# Substitutions in a minibinder against the tail terminator

The target is the tail terminator.

Target sequence: MSIVVPADVELFLTKYLRQTLLMNNLTVQVSNKEPGNLRLPLQRPLVVVRDDGGGQQSRLTFAHRVGVNVLAGSKRSDYDANRLARIVYGILTDDDIVEADASPIVAFYREGCVPPTPVLESLDVARRYMTVEYLTVGEF

Starting binder sequence: SIRLYRMFKEFMKEIRKLLSKHKVKIVFKIQNGNYLFVFISSEDFDQVFKSVKDLLELIKNSKDFQLAALEYQFINPKTLIATLVIEEK

Folding the sequences together gives this model.
């Protein structure tokens, strides 16, 4: 009997976001790790995806709560961060993500999807934080 | 195998045609080239049960495929989702 392995949601989402943002003429850095020391001002906006986990829902399916940070501009110039964060949320909550190639995403837990809001940041960069929550299928 | 992947793609078309008479959302995932996952969901639970019944009959009569797993769960209080895992015989 094959084991069921939780999907690598961070890998899928970083790849999907890079491709989808590029198709919309947005060149941004997308990573599952935030650099320890950002070089400011950022030459390109940064999107950081973190899988915060969730409960296993069945033998085959898993919940994944995903935190996403968007960094761009400066504290005084936050238009780009706000705009990019809203676009990223739209991409991550659109039904197309379910049908994307190699997508482990089956459905949304809409109750766990929170649109982006400003968050405190000690560095001179604008930061927005959002959450999305998915039902995913495991890998055999 | 590329051949099994293509067989799954053709079976997916057959499943969509079969289940088109029911008001359900269908999501397919091909996992590791060896398994076809079929997710059938609706707020009308009877449509899910009827869809699963029809799909099980299709699988039973298939020369190529067999059922590996069947699960039901709720995504929220109003939405039922059935998960079927299909493999080569």

All structures and binding effects described here, however plausible, are computed predictions and have not been measured.

## Gln73Phe

Gln73Phe, on the binder's third strand, is predicted to be neutral. Glutamine hydrogen-bonds to target Thr61 and rests against Leu135. Phenylalanine gives up the bond but reaches target Gln57 as well as Leu135, so added packing may offset the loss. The starting sequence remains the working design.

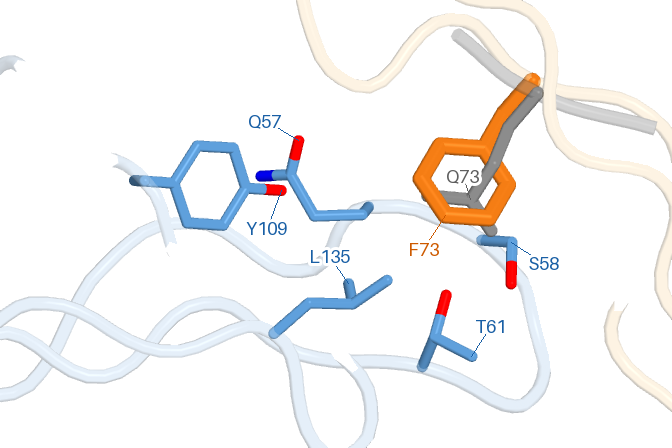
Gln73Phe, with the old side chain gray, the new one orange, and target residues including Gln57, Thr61 and Leu135 blue. In every panel, a dashed line is a polar contact in that particular model; the description keeps to bonds found in a majority of the models.

## Ile75Leu

With Ile75Leu, further along that strand, computed binding goes up. Both side chains lie against target Ala107 and Tyr109, but leucine also meets Leu135. Moving the branch one carbon outward probably fits this hydrophobic patch better without adding bulk. Leu75 enters the working design.

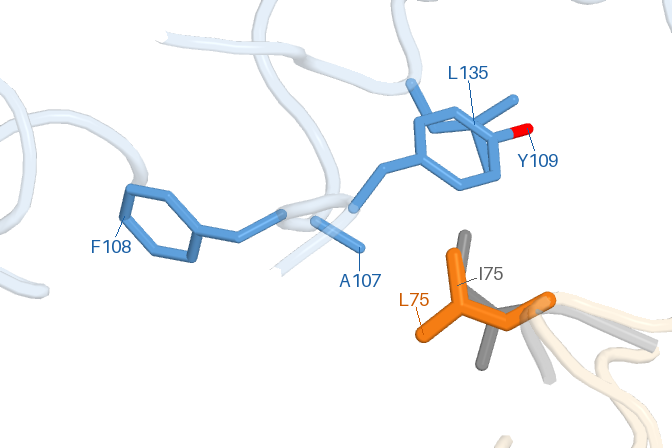
Ile75Leu beside target Ala107, Phe108, Tyr109 and Leu135.

## Phe39Trp and Glu71Leu

The variant combining Phe39Trp and Glu71Leu underperforms in silico. On the second strand, tryptophan covers the same target valines as phenylalanine, Val106 and Val137. On the third, leucine still touches target Ser58 but loses glutamate's hydrogen bond to it and the contact with Leu60. Either substitution could be responsible, and neither is kept.

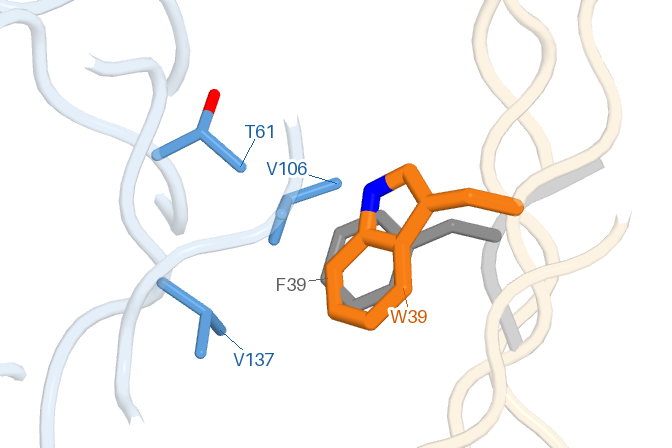
Phe39Trp with target Thr61, Val106 and Val137.

## Val27Met and Leu75Arg

Together, Val27Met and Leu75Arg come out far behind in the prediction. In the working design, Val27 on the first strand touches target Val98, while binder Leu75 covers target Ala107, Tyr109 and Leu135. The variant cannot be placed reliably on the target, so its contacts are unknown. A charge on that hydrophobic patch is a plausible cause, although the methionine may contribute.

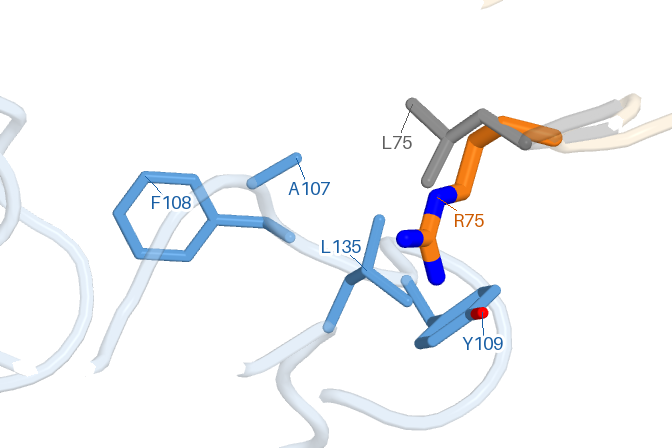
Leu75Arg, laid onto the earlier design's pose, near target Ala107, Tyr109 and Leu135.

## Ile81Gly

Ile81Gly, on the fourth strand, is predicted to be deleterious. Isoleucine only grazes target Leu135, and glycine makes no lasting contact. Binder Phe39 also shifts from target Val137 to Ala107. Since glycine is a poor strand former, the cost may come from loosening the sheet that supports the interface.

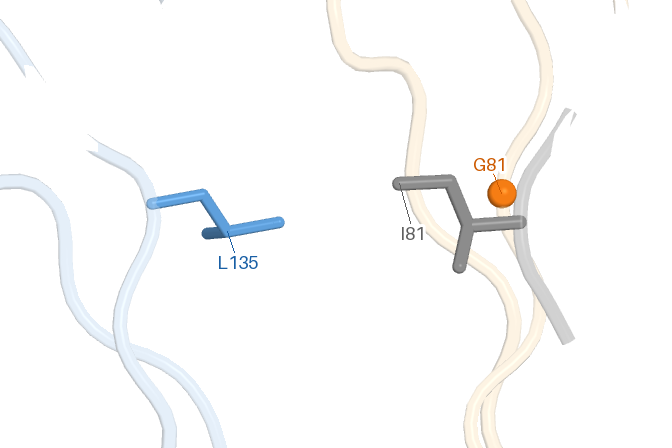
Ile81Gly next to target Leu135.

## Ala68Tyr and Gln73Leu

The variant with Ala68Tyr and Gln73Leu, both on the third strand, is expected to be a stronger binder. Tyrosine reaches target Phe140, where alanine has no stable contact. Leucine trades the hydrogen bond to target Thr61 for light contact with Gln57, Ser58, Thr61 and Leu135. The new aromatic packing could explain the gain, but neither substitution is tested alone. Both are carried forward.

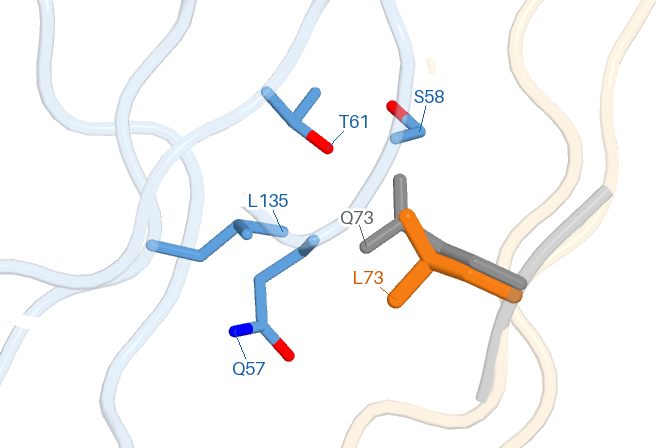
Gln73Leu among target Gln57, Ser58, Thr61 and Leu135.

## Gln31Pro and Tyr68Ile

Computed binding goes down with Gln31Pro and Tyr68Ile. Binder Gln31, on the first strand, hydrogen-bonds to the backbone of target Gly138. Proline merely brushes that residue and, lacking a backbone NH, tends to disrupt strands. Isoleucine contacts target Met1 in place of the tyrosine's Phe140. Both changes remove interactions near the target's C-terminus, and their effects cannot be separated.

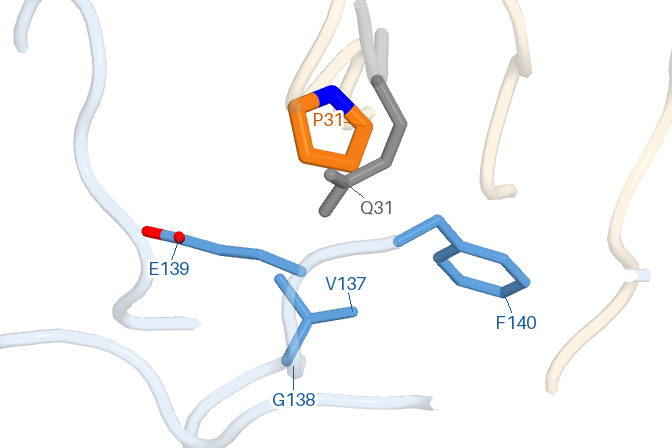
Gln31Pro alongside target Val137, Gly138, Glu139 and Phe140.

## Thr83Arg and Val85Ile

Thr83Arg with Val85Ile, on the fourth strand, is predicted to be strongly deleterious. The original residues only skim the target, as does the new isoleucine. Arginine lies against target Leu60 and hydrogen-bonds to Ser58, while binder Glu71 loses its own bond to that serine. Binder Phe39 and Tyr68 also lose contact with target Val137 and Phe140, respectively. The new contacts may displace more valuable ones.

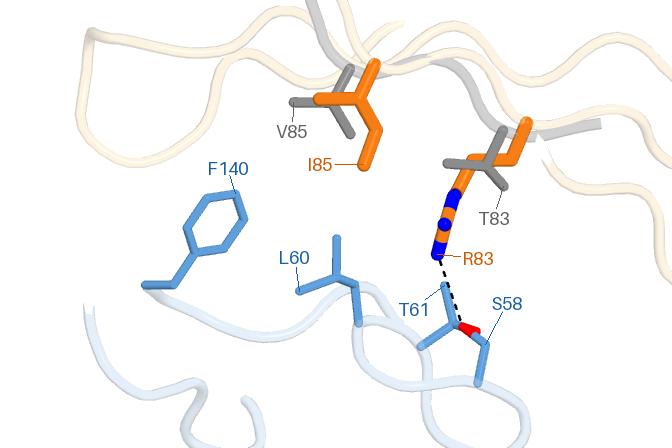
Thr83Arg and Val85Ile with target Ser58, Leu60, Thr61 and Phe140.

## Phe37Tyr and Leu75Ile

Pairing Phe37Tyr with Leu75Ile sends computed binding sharply down. On the second strand, tyrosine retains phenylalanine's contacts with target Val137 and Phe140. Isoleucine makes only glancing contact with target Ala107, Tyr109 and Leu135, where leucine sits closely. Undoing the earlier favorable substitution probably explains part of the drop.

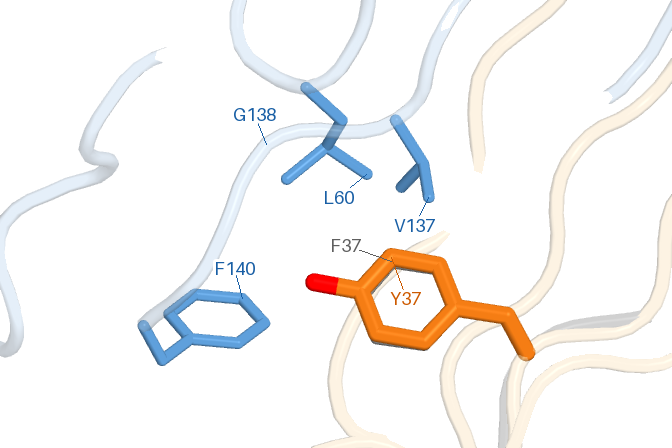
Phe37Tyr near target Leu60, Val137 and Phe140.

## Phe37Trp

Phe37Trp comes out behind in the prediction. The larger ring keeps target Val137 and Phe140 and adds Leu60, yet binder Asn32, in a loop, loses its hydrogen bond to the backbone of target Phe140. Extra bulk may nudge the target's C-terminus out of position.

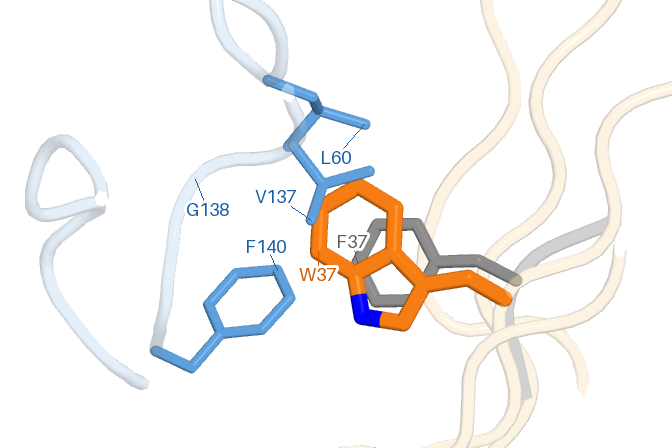
Phe37Trp facing target Leu60, Val137, Gly138 and Phe140.

## Val27Phe

Val27Phe leaves computed binding essentially unchanged. Phenylalanine preserves valine's contact with target Val98 and extends to Glu99 in the same helix. There seems to be room for a ring here but little reward for it, and the working design keeps valine.

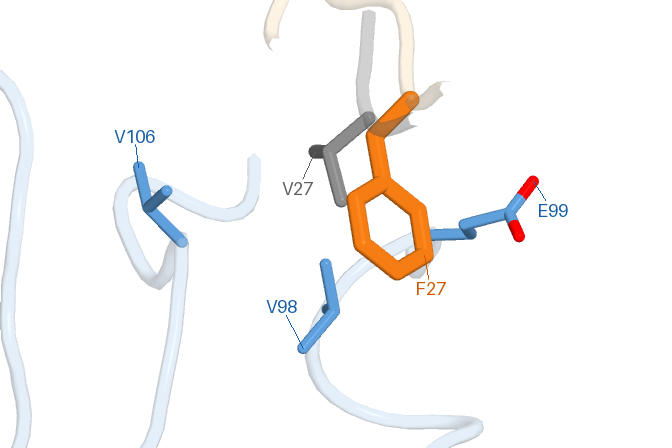
Val27Phe beside target Val98, Glu99 and Val106.

## Glu71Phe

The Glu71Phe variant is expected to be a weaker binder. Glutamate hydrogen-bonds to target Ser58 and leans on Leu60, whereas phenylalanine only rests against Ser58. Binder Tyr68 also parts from target Phe140, and binder Leu75 from target Leu135. This target loop appears to prefer a polar partner to a bulky ring.

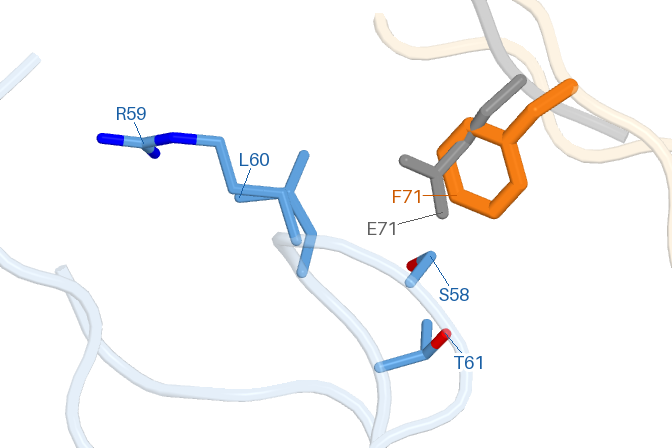
Glu71Phe with target Ser58, Arg59, Leu60 and Thr61.

## Glu71Asp

Glu71Asp underperforms the working design in silico. Aspartate keeps the charge but is one methylene shorter. It just grazes target Ser58 and Arg59, without glutamate's hydrogen bond or its packing against Leu60. Reach therefore seems to matter along with polarity.

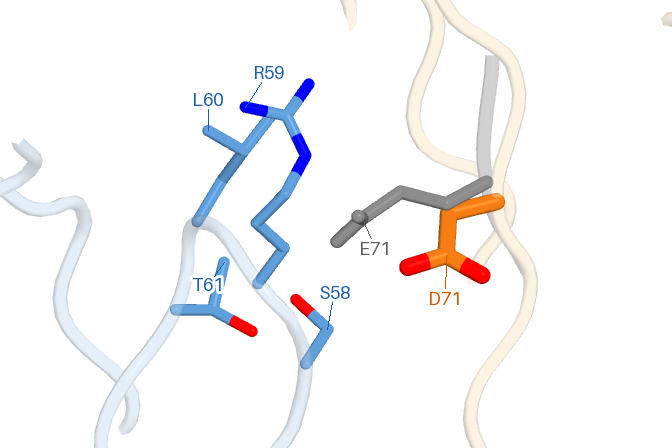
Glu71Asp near target Ser58, Arg59 and Leu60.

## Phe37Tyr

On its own, Phe37Tyr is predicted to be deleterious, though less so than when paired with Leu75Ile. Both rings contact target Val137 and Phe140, so the contacts do not explain the loss. The added hydroxyl may be awkward to accommodate in a tight, nonpolar space.

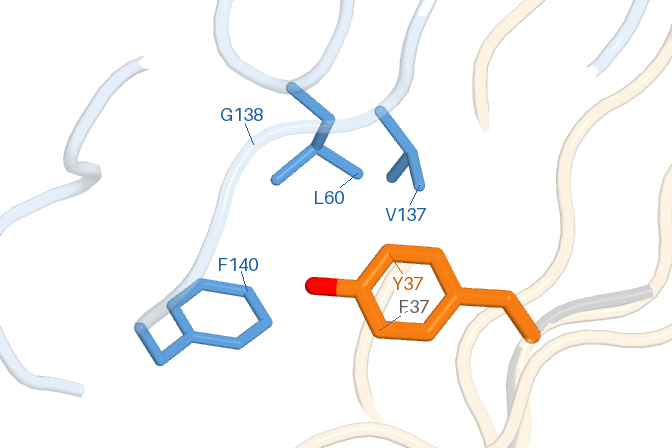
Phe37Tyr with target Leu60, Val137, Gly138 and Phe140.

## Phe39Arg

With Phe39Arg, the design is expected to be a much weaker binder. Phenylalanine spans target Val106 and Val137, while arginine retains only Val106. These valines offer nothing to compensate a charge removed from water, which probably adds to the cost of losing the ring.

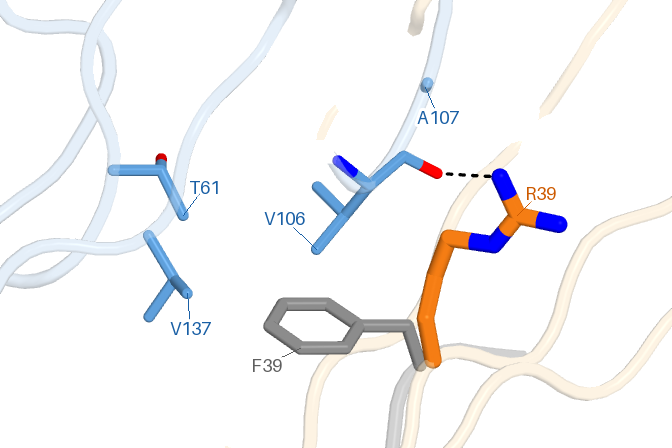
Phe39Arg among target Thr61, Val106, Ala107 and Val137.

## Lys29Thr and Ile81Thr

Lys29Thr plus Ile81Thr comes out behind in the prediction. From the first strand, lysine hydrogen-bonds to the backbone of target Val98, Ser103 and Ile105, a task suited to its long chain and ammonium tip. Threonine reaches only Ser103. Binder Thr81 loses isoleucine's faint contacts with target Ala107 and Leu135, and binder Phe39 shifts as it does with Ile81Gly. Both substitutions may therefore contribute.

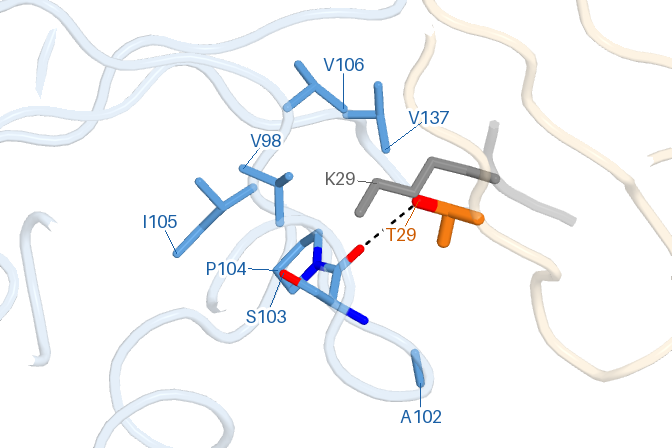
Lys29Thr with target residues including Val98, Ser103 and Ile105.

## Tyr35Arg

Tyr35Arg, on the second strand, comes out level in the prediction. Arginine lies against target Phe140 just as tyrosine does, perhaps because its long chain and flat guanidinium group can also pair with an aromatic ring. The working design retains tyrosine.

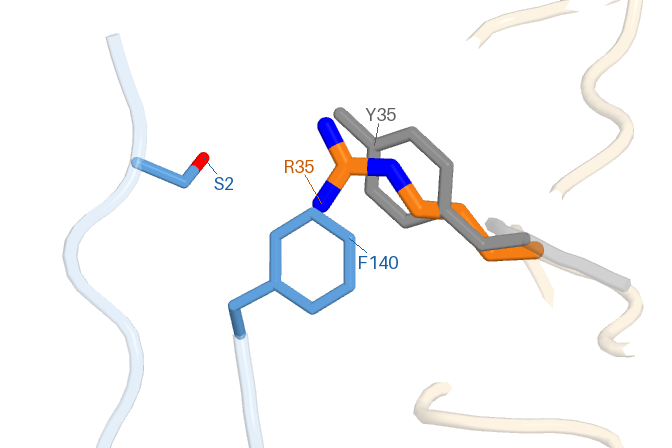
Tyr35Arg beside target Ser2 and Phe140.

## Phe37Val

Phe37Val outperforms the working design in silico. Valine keeps the contact with target Phe140 and gives up Val137, which binder Lys29 now touches. Binder Gln31 gains packing against target Phe140, while binder Tyr68 leaves that ring and hydrogen-bonds to the backbone of target Met1. Given the results for tyrosine and tryptophan, a smaller, strand-favoring residue may let its neighbors settle more closely on the target. Val37 is carried forward.

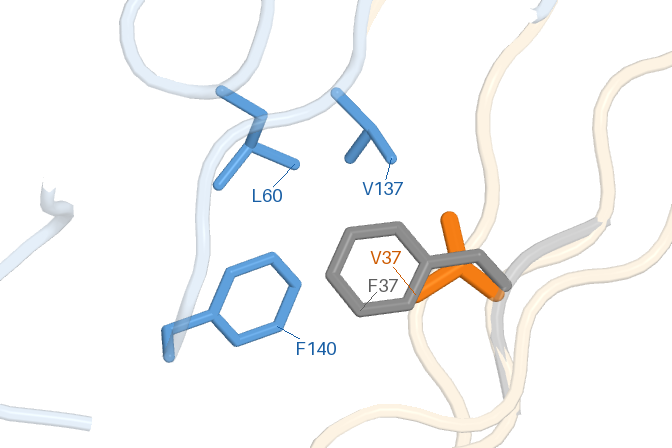
Phe37Val facing target Leu60, Val137 and Phe140.

## Arg3Lys

Arg3Lys, in the binder's first helix, is predicted to be neutral. Neither side chain makes a persistent contact with the target, and the positive charge is conserved. Arginine stays.

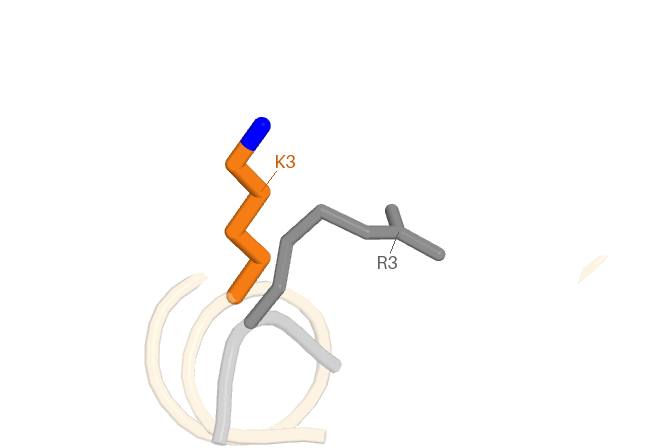
Arg3Lys, with no target residue close enough to be drawn.

## The resulting design

The best design overall carries Phe37Val, Ala68Tyr, Gln73Leu and Ile75Leu. It is expected to be a much stronger binder than the starting sequence, and its interface is predicted with confidence.

Final binder sequence: SIRLYRMFKEFMKEIRKLLSKHKVKIVFKIQNGNYLVVFISSEDFDQVFKSVKDLLELIKNSKDFQLYALEYLFLNPKTLIATLVIEEK

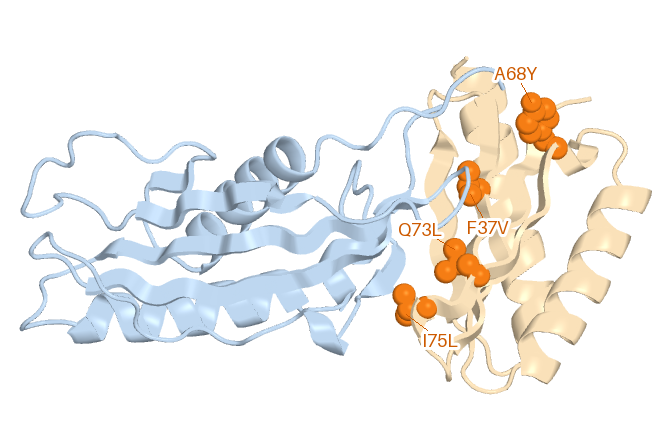
The whole final complex, with the target pale blue, the binder pale orange, and side chains that differ from the start as orange spheres.

## What this target wants from a binder

The predictions favor a sheet that presents well-fitted hydrophobic side chains. Binder Phe39 covers target Thr61, Val106 and Val137, and binder Leu75 suits target Ala107, Tyr109 and Leu135 better than isoleucine does. At binder position 37, compact valine is preferred to the aromatic residues tried. It surrounds target Phe140 together with binder Gln31, Tyr35 and Val85. Binder Tyr68 and Leu73 are favored as a pair, with the tyrosine ending up against target Met1.

Around this packing, the predictions favor polar side chains long enough to reach their partners. Binder Lys29 bonds to the target backbone at Val98, Ser103 and Ile105, and binder Gln31 and Asn32 do so at target Gly138 and Phe140. Binder Glu71 reaches target Ser58. Binder Lys25 forms a salt bridge with target Asp95, although no substitution tests its value.

Binder positions 27, 35 and 73 tolerate some variation. The predictions argue against a charge at binder position 39, larger rings at 37, a shorter or nonpolar residue at 71, and glycine at 81. Arginine at 75 or 83, proline at 31 and threonine at 29 are also suspect, though each appears only alongside another substitution.